# Substitutions in a nanobody designed against adenosylcobinamide kinase

The target is adenosylcobinamide kinase from Eubacteriales.

Target sequence: MIFITGGQAQGKTEFAYSFFQDKDIAAADGRCSGYGEALEAELILHLECYVLRLMQEGTDPAVFAGELIEKNGGAVVVADEIGCGIVPADAFAREYREKDGRVCQKIAAFSDEVYRVVCGLGSRIK

Starting nanobody, numbered sequentially along the chain: QVQLVESGGGLVQAEGSLRLSCLVSGDVGKHYILGWYRQAPGKQREFVARIGPEGSIKYADSVRGRFTISKDNSKKTLYLQMGSLQPEDTAVYYCRLSNGRAYWGQGTQVTVSS

Predicted structure:
Amino acid sequence: MIFITGGQAQGKTEFAYSFFQDKDIAAADGRCSGYGEALEAELILHLECYVLRLMQEGTDPAVFAGELIEKNGGAVVVADEIGCGIVPADAFAREYREKDGRVCQKIAAFSDEVYRVVCGLGSRIK
Amino acid sequence: QVQLVESGGGLVQAEGSLRLSCLVSGDVGKHYILGWYRQAPGKQREFVARIGPEGSIKYADSVRGRFTISKDNSKKTLYLQMGSLQPEDTAVYYCRLSNGRAYWGQGTQVTVSS
């Protein structure tokens, strides 16, 4: 597994596509794609959105992270960093930040390579 | 170190059949996606079929019902059974593996004569 993280709009998606020599790949987008699609995808975009959707549905996002590792451990996974800055006042937003952080730790621990993208530049941190 | 070798291409008459094979070698890991792509002269390479890591199958609309993708994990071989072949199916057929990176074979020529 390859895990790619960084701030919003830092070029993570373009960096992720650089691991593939073709644009016609099986991609799943956490903003709109099903959970089952992520288990069959080569590229998983917006992991933080999958976490959010699972929380809103009352499901533990760590279970989904475990399924990704078990069933699709060869995927490239992209997530926006959401745990930076001022702690949110809203209790749900604090829980989201915490649960997303735990999911990202689990994915990064499993991954063979981890990159952080800043201003379109990927830096390998694992 | 990951290598993909296609075989089984050739010349066939319209309405004929061919079976392509792709032998996978090297350390591909536990989870990977296998598929077939094709490229006709002067055209972009296009998706044909794939098998996901959990065994889900997808076909391009142009080949649905005529082509069947399968794999044999014990032989590390991907197959494409092509039926009802038409001249527009003429292309170089490529095997592809994805496991966080994409790997391509050298391709096998399929020519369908009218």

All structures are predicted, and every binding outcome is computed from their interfaces rather than measured.

## Trial 1: Gly100Val

Gly100Val, in CDR3, leaves predicted binding about the same. Valine keeps glycine's backbone hydrogen bond with target Gly74 and adds packing against Met1, Ile2 and Gly74, while binder Ala102 loses contact with target Phe20. The gain and loss may cancel, and the starting design remains the baseline.

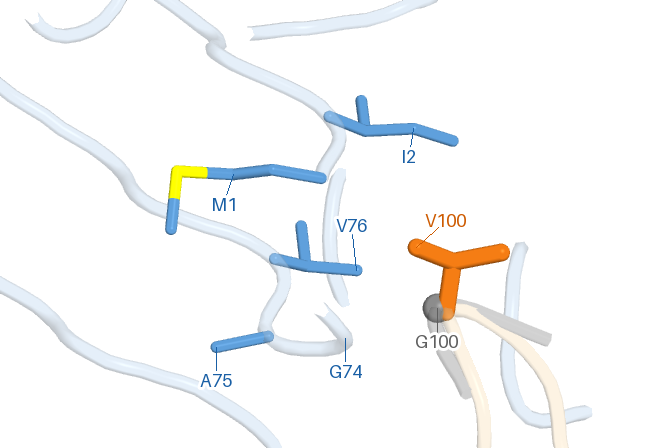
Gly100Val near target Met1, Ile2 and Gly74, with the old side chain gray, the new one orange and target residues blue. Throughout, dashed lines are the polar contacts of just the one model drawn; some don't hold up in repeat predictions, and the text doesn't count them.

## Trial 2: His31Asp

His31Asp, in CDR1, is predicted to diminish binding sharply. The histidine hydrogen-bonds to the backbone of target Glu70 and lies along Glu70 to Gly73, where a helix gives way to a loop. The variant has no reliable placement, but a carboxylate would be a poor partner for exposed backbone carbonyls.

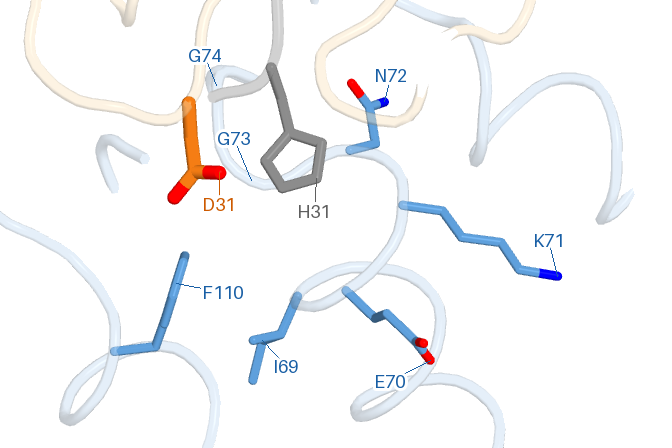
His31Asp beside target Glu70 to Gly74.

## Trial 3: Ile33Thr

With Ile33Thr, also in CDR1, the predicted effect is strongly negative. Isoleucine rests against target Glu42, and the smaller threonine may fail to fill that space. The modelled complex is too uncertain to confirm this.

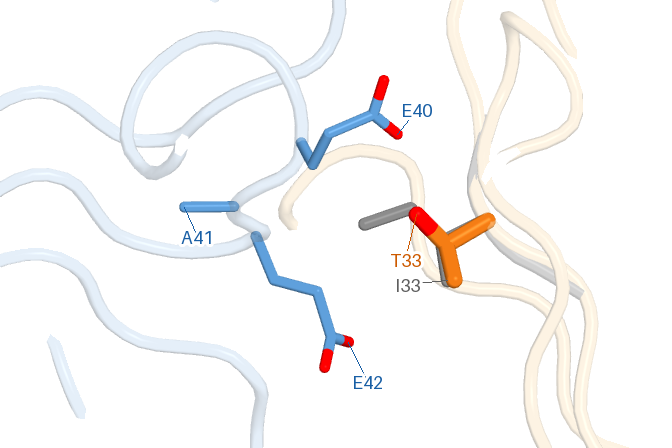
Ile33Thr near target Glu40, Ala41 and Glu42, with the variant overlaid on the earlier pose.

## Trial 4: Gly52Leu

Gly52Leu, in CDR2, scores far below the baseline. Glycine only grazes target Glu40, and no dependable binding mode emerges with leucine. There may be little room for a side chain here, or the loop may need glycine's flexibility.

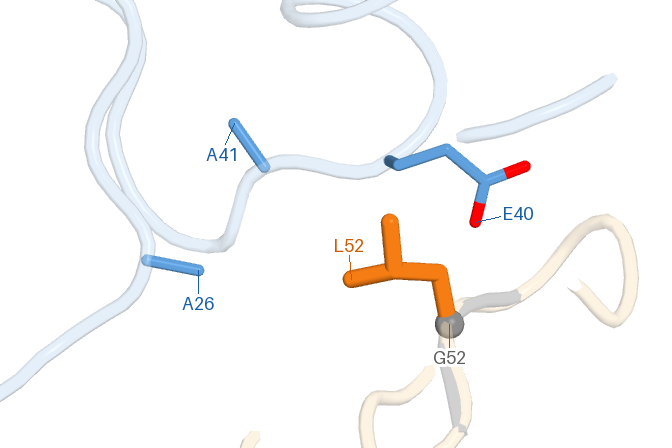
Gly52Leu near target Ala26, Glu40 and Ala41, with the variant overlaid on the earlier pose.

## Trial 5: Asn99Asp

The CDR3 variant Asn99Asp is expected to be a much weaker binder. Asparagine makes only marginal contact with target Gly74, and the variant's position is uncertain, so the contacts do not explain the loss.

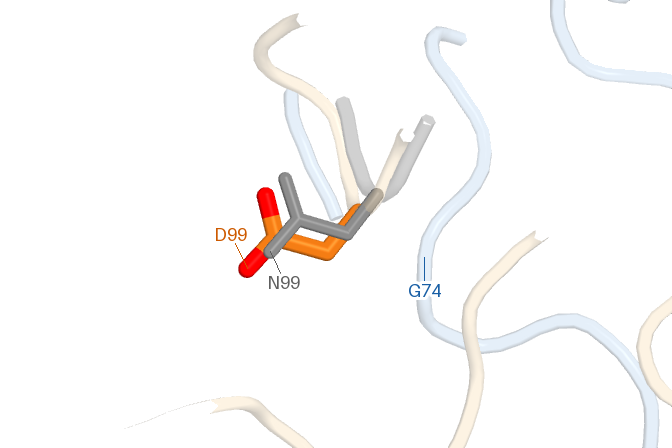
Asn99Asp next to target Gly74.

## Trial 6: Ile33Tyr

Ile33Tyr comes out behind in the prediction. A long aromatic side chain replaces the isoleucine lying against target Glu42, and the complex is no longer modelled with confidence. Tyrosine may be too large for the site.

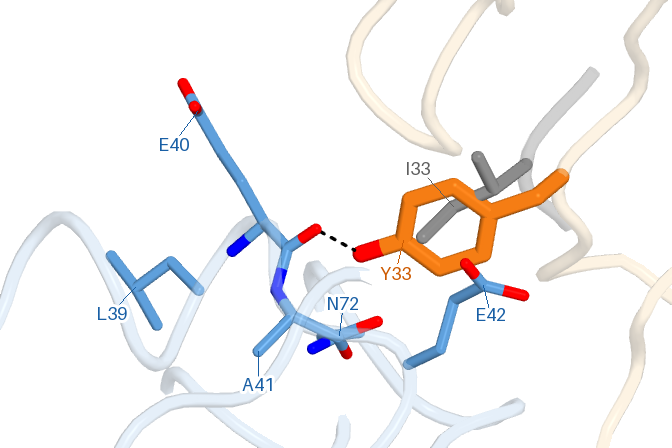
Ile33Tyr near target Leu39 to Glu42 and Asn72.

## Trial 7: Ile33Arg

The predicted effect of Ile33Arg is large and negative. Arginine could in principle pair with target Glu40 or Glu42, yet no trustworthy arrangement replaces the isoleucine contact with Glu42. Opposite charge apparently cannot make up for an unsuitable shape.

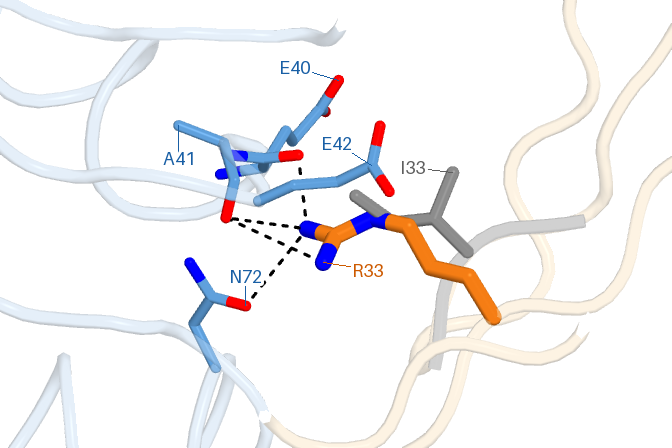
Ile33Arg near target Glu40, Glu42 and Asn72.

## Trial 8: Ile33His

Ile33His is predicted to boost binding. Histidine retains the contact with target Glu42, leans against Glu40 and hydrogen-bonds to the backbone of Glu40 and Ala41. Its compact polar ring seems to offer a reach and bonding geometry that threonine, tyrosine and arginine lack. This variant becomes the baseline.

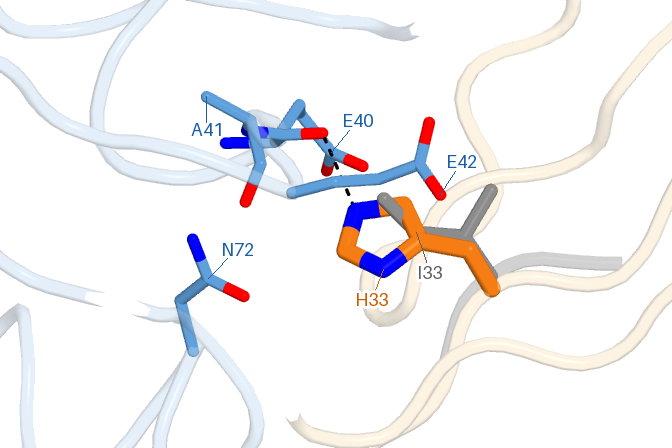
Ile33His beside target Glu40, Ala41 and Glu42.

## Trial 9: Glu54Leu

Glu54Leu, in CDR2, scores about level with the baseline. Glutamate touches target Glu40 and Lys71 and bonds to Glu40 through its own backbone, whereas leucine sits against Leu39 and Lys71. Binder His33 and Pro53 also lose their packing against target Glu40. The new hydrophobic contact may merely offset these losses, and the substitution is not kept.

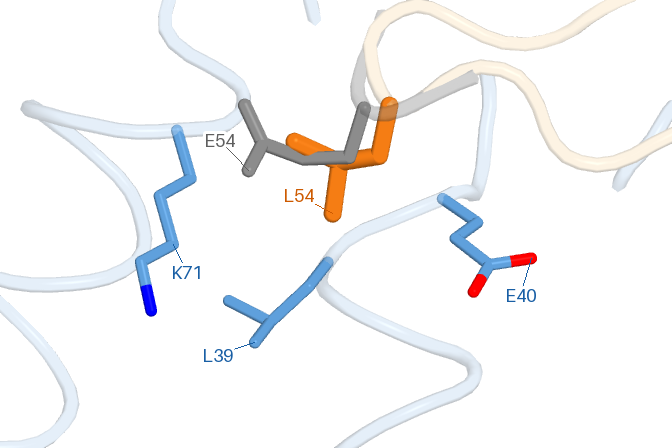
Glu54Leu near target Leu39, Glu40 and Lys71.

## Trial 10: Arg101Tyr

Arg101Tyr, in CDR3, falls far behind in the prediction. Arginine lies against target Ile2 and Phe19 and forms a salt bridge with Glu113, on a strand. Tyrosine cannot supply that charge pair, which may be why the variant finds no convincing pose.

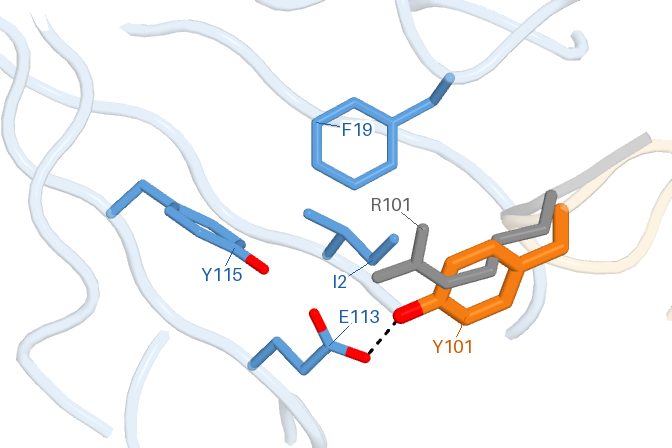
Arg101Tyr among target Ile2, Phe19, Glu113 and Tyr115.

## Trial 11: His31Leu

His31Leu is expected to be a weaker binder than the baseline. Leucine still reaches target Lys71 but loses histidine's hydrogen bond to the Glu70 backbone and its contacts with Asn72 and Gly73. Binder Arg50 gains a salt bridge with target Glu42, while binder Ser98 loses its hydrogen bond to that residue and binder Pro53 leaves target Glu40. As with aspartate, the missing hydrogen-bond donor is a plausible cause.

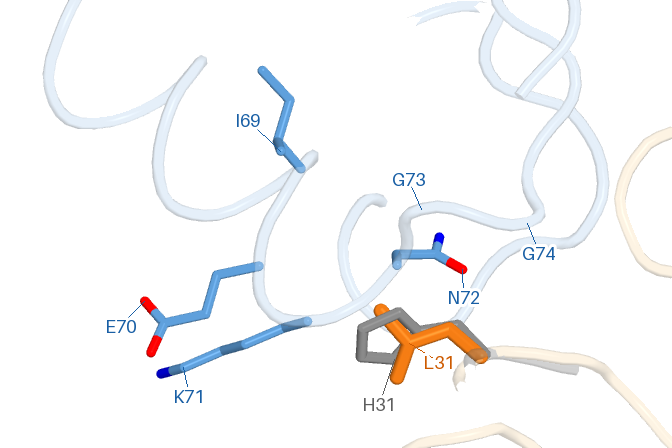
His31Leu beside target Glu70 to Gly74.

## Trial 12: Gly52Arg

Gly52Arg is predicted to diminish binding severely. Although the glycine is within marginal reach of acidic target Glu40, arginine yields no credible complex. Together with the leucine result, this suggests that the position excludes bulky side chains, charged or not.

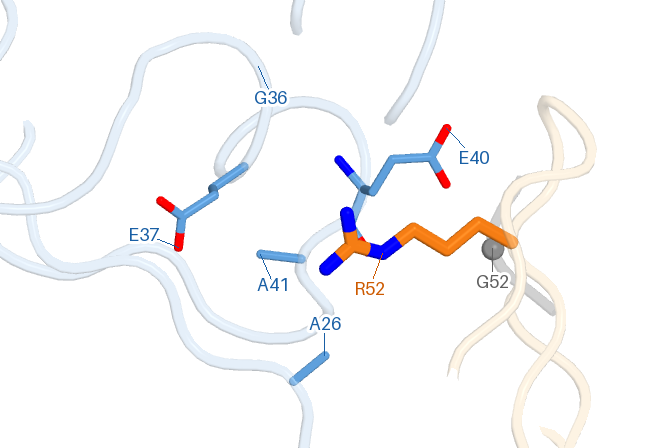
Gly52Arg near target Ala26, Glu37 and Glu40, with the variant overlaid on the earlier pose.

## Trial 13: Arg96Val

Arg96Val, at the base of CDR3, scores far below the baseline. Valine is too short and nonpolar to reproduce arginine's salt bridge with target Glu42, and the nanobody can no longer be placed reliably. That bridge probably helps anchor the interface.

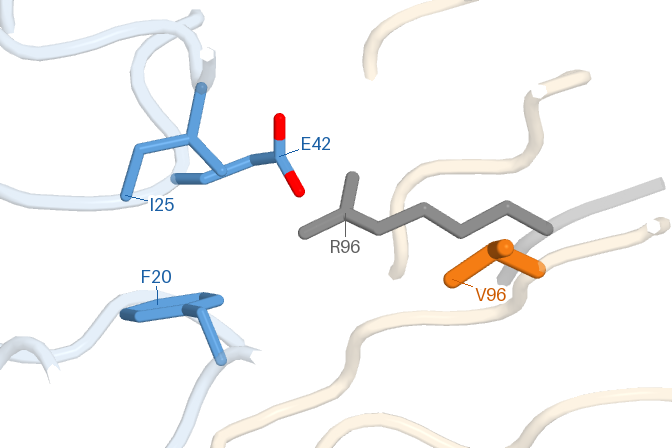
Arg96Val near target Phe20, Ile25 and Glu42.

## Trial 14: Gly100Gln

For Gly100Gln, the predicted effect is positive. Glutamine preserves the backbone hydrogen bond with target Gly74 and nestles against Met1, Ile2 and Gly74. It also hydrogen-bonds to Asp112 and the Met1 backbone, although binder His33 and Pro53 lose packing against target Glu40. Valine made similar nonpolar contacts without benefit, so the amide's bonds probably account for the gain. The baseline now carries Ile33His/Gly100Gln.

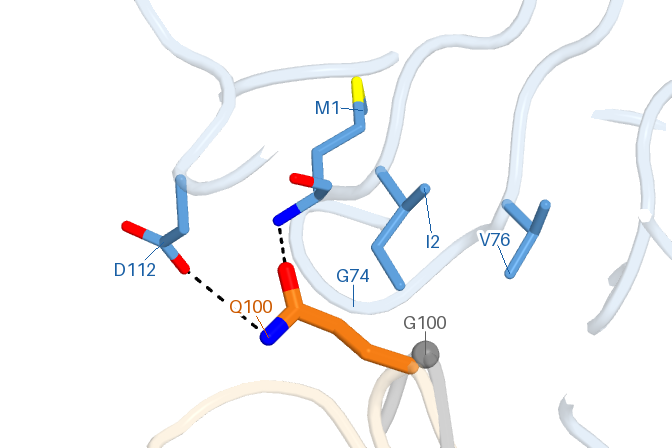
Gly100Gln among target Met1, Ile2, Gly74 and Asp112.

## Trial 15: Glu54Ser

Glu54Ser comes out ahead in the prediction. Glutamate's packing against target Glu40 and Lys71 gives way to a hydrogen bond from serine to Glu40. Leucine also removed the negative charge without helping, so the advantage likely depends on placing a small donor beside this helical glutamate. The substitution joins the baseline.

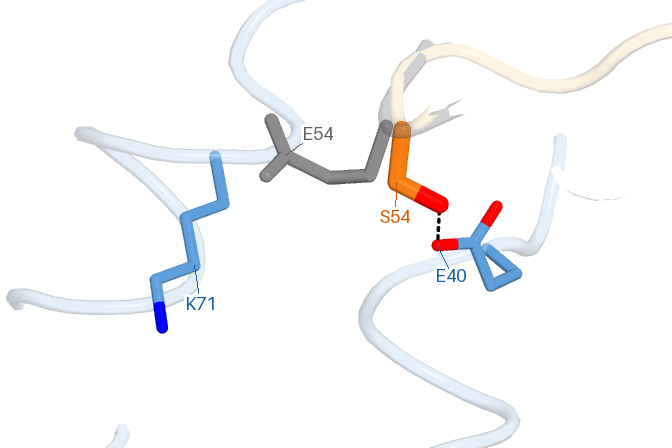
Glu54Ser near target Glu40 and Lys71.

## Trial 16: Ala102Met

Ala102Met, in CDR3, is expected to be a far weaker binder. Alanine touches target Phe20 and shares a backbone hydrogen bond with Phe19. Methionine keeps Phe20 and extends to Asp22 and Ile25, but loses that bond. Binder His33, Arg45 and Ser98 also lose their respective links to target Ala41, Gln21 and Phe20. The longer side chain appears to wedge CDR3 away from the helix.

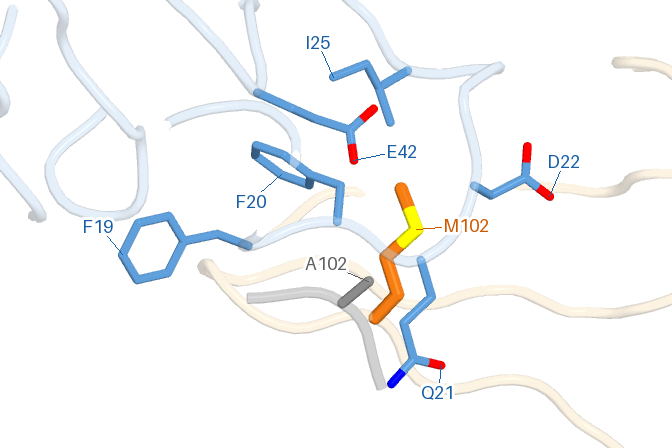
Ala102Met near target Phe19, Phe20, Asp22 and Ile25.

## Trial 17: Arg96Gly

Arg96Gly has a strongly negative predicted effect. The salt bridge with target Glu42 disappears, glycine makes no consistent contact, and the nanobody shifts. Binder His31 moves from target Lys71, Asn72 and Gly73 to Gly74, which binder Tyr32 now also touches, and binder Arg50 bonds to the target Asp24 backbone. As with valine, the result points to Arg96 holding the pose in place.

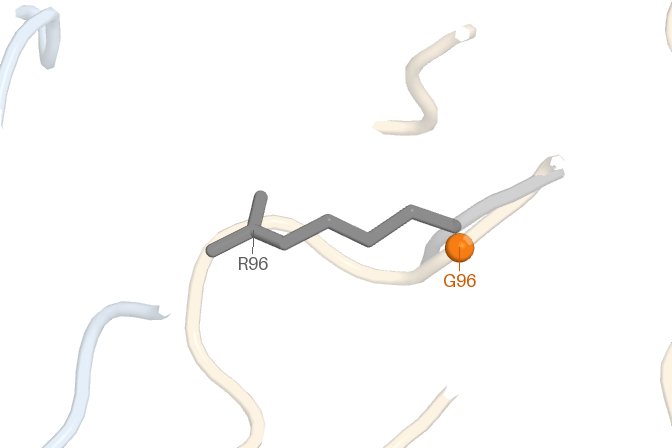
Arg96Gly with the old binder overlaid on the new pose and no target residue close enough to be drawn.

## Trial 18: Arg101Met

Arg101Met scores well below the baseline, a large drop. Methionine loses the salt bridge with target Glu113 and only brushes Phe19. Binder Pro53 regains target Glu40, but binder Arg45, Ser98 and Ala102 lose their respective links to target Gln21, Phe20 and the Phe19 backbone. Since neither methionine nor tyrosine stands in for arginine, its charge probably matters.

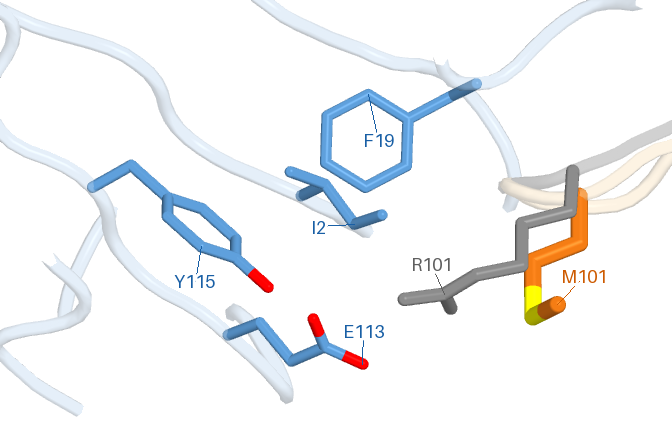
Arg101Met among target Ile2, Phe19, Glu113 and Tyr115.

## Trial 19: His31Gly

His31Gly is predicted to diminish binding. In this baseline, histidine hydrogen-bonds to the backbone of target Glu70 and Gly73 and lies along Lys71 to Gly73. Glycine only skims Asn72 to Gly74, and binder Arg45 loses its bond to the target Gln21 backbone. The three replacements together suggest that the site rewards both the ring's bulk and its hydrogen bonding.

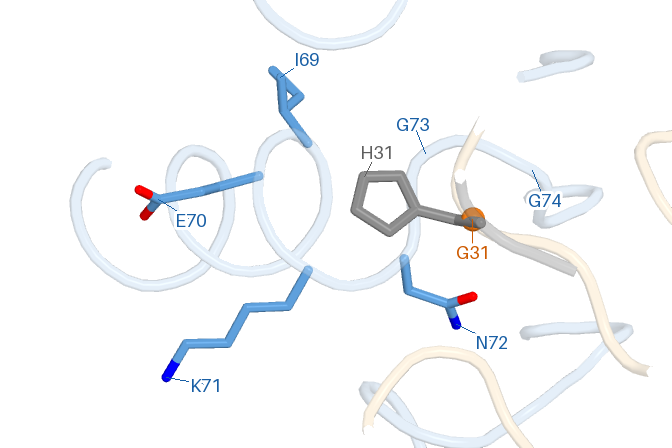
His31Gly beside target Glu70 to Gly74.

## Final design

The best design is Ile33His/Glu54Ser/Gly100Gln, from trial 15. It is expected to be a much stronger binder than the starting nanobody, and its interface is predicted with confidence.

Final sequence: QVQLVESGGGLVQAEGSLRLSCLVSGDVGKHYHLGWYRQAPGKQREFVARIGPSGSIKYADSVRGRFTISKDNSKKTLYLQMGSLQPEDTAVYYCRLSNQRAYWGQGTQVTVSS

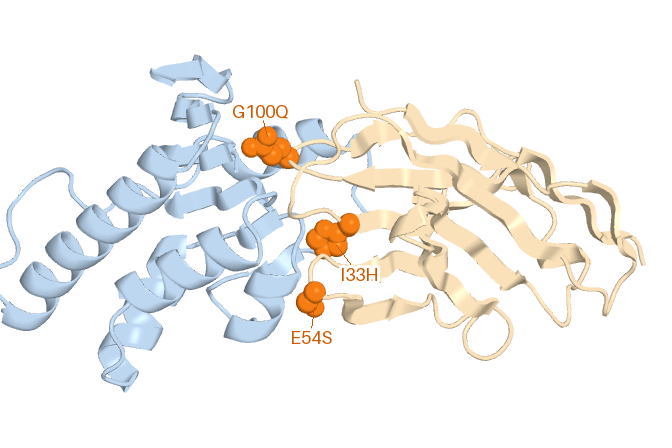
The final complex, with the target pale blue, the binder pale orange and the side chains that differ from the start as orange spheres.

## What the predictions favor

The predictions favor arginine at binder positions 96 and 101, forming salt bridges with target Glu42 and Glu113. They also favor well-sized neutral hydrogen-bond donors. On the binder, these are His31 at the target's Glu70 to Gly73 backbone, His33 at the Glu40 backbone, Ser54 at Glu40, and Gln100 at Met1 and Asp112.

Other modelled contacts were not tested by substitution. Binder Ser56 and Ser98 bond to target Glu40 and Glu42, and framework Tyr37, Arg45 and Phe47 hold the target loop at Gln21 and Asp24.

Binder positions 52 and 102 appear to need small residues, with Ala102 allowing a backbone bond to target Phe19. Changes to avoid are bulk at those sites, loss of either anchoring arginine, aspartate at 31 or 99, leucine or glycine at 31, and threonine, tyrosine or arginine at 33. Hydrophobic side chains at 54 and 100 bring no predicted gain, whereas polar ones that reach a hydrogen-bond partner do.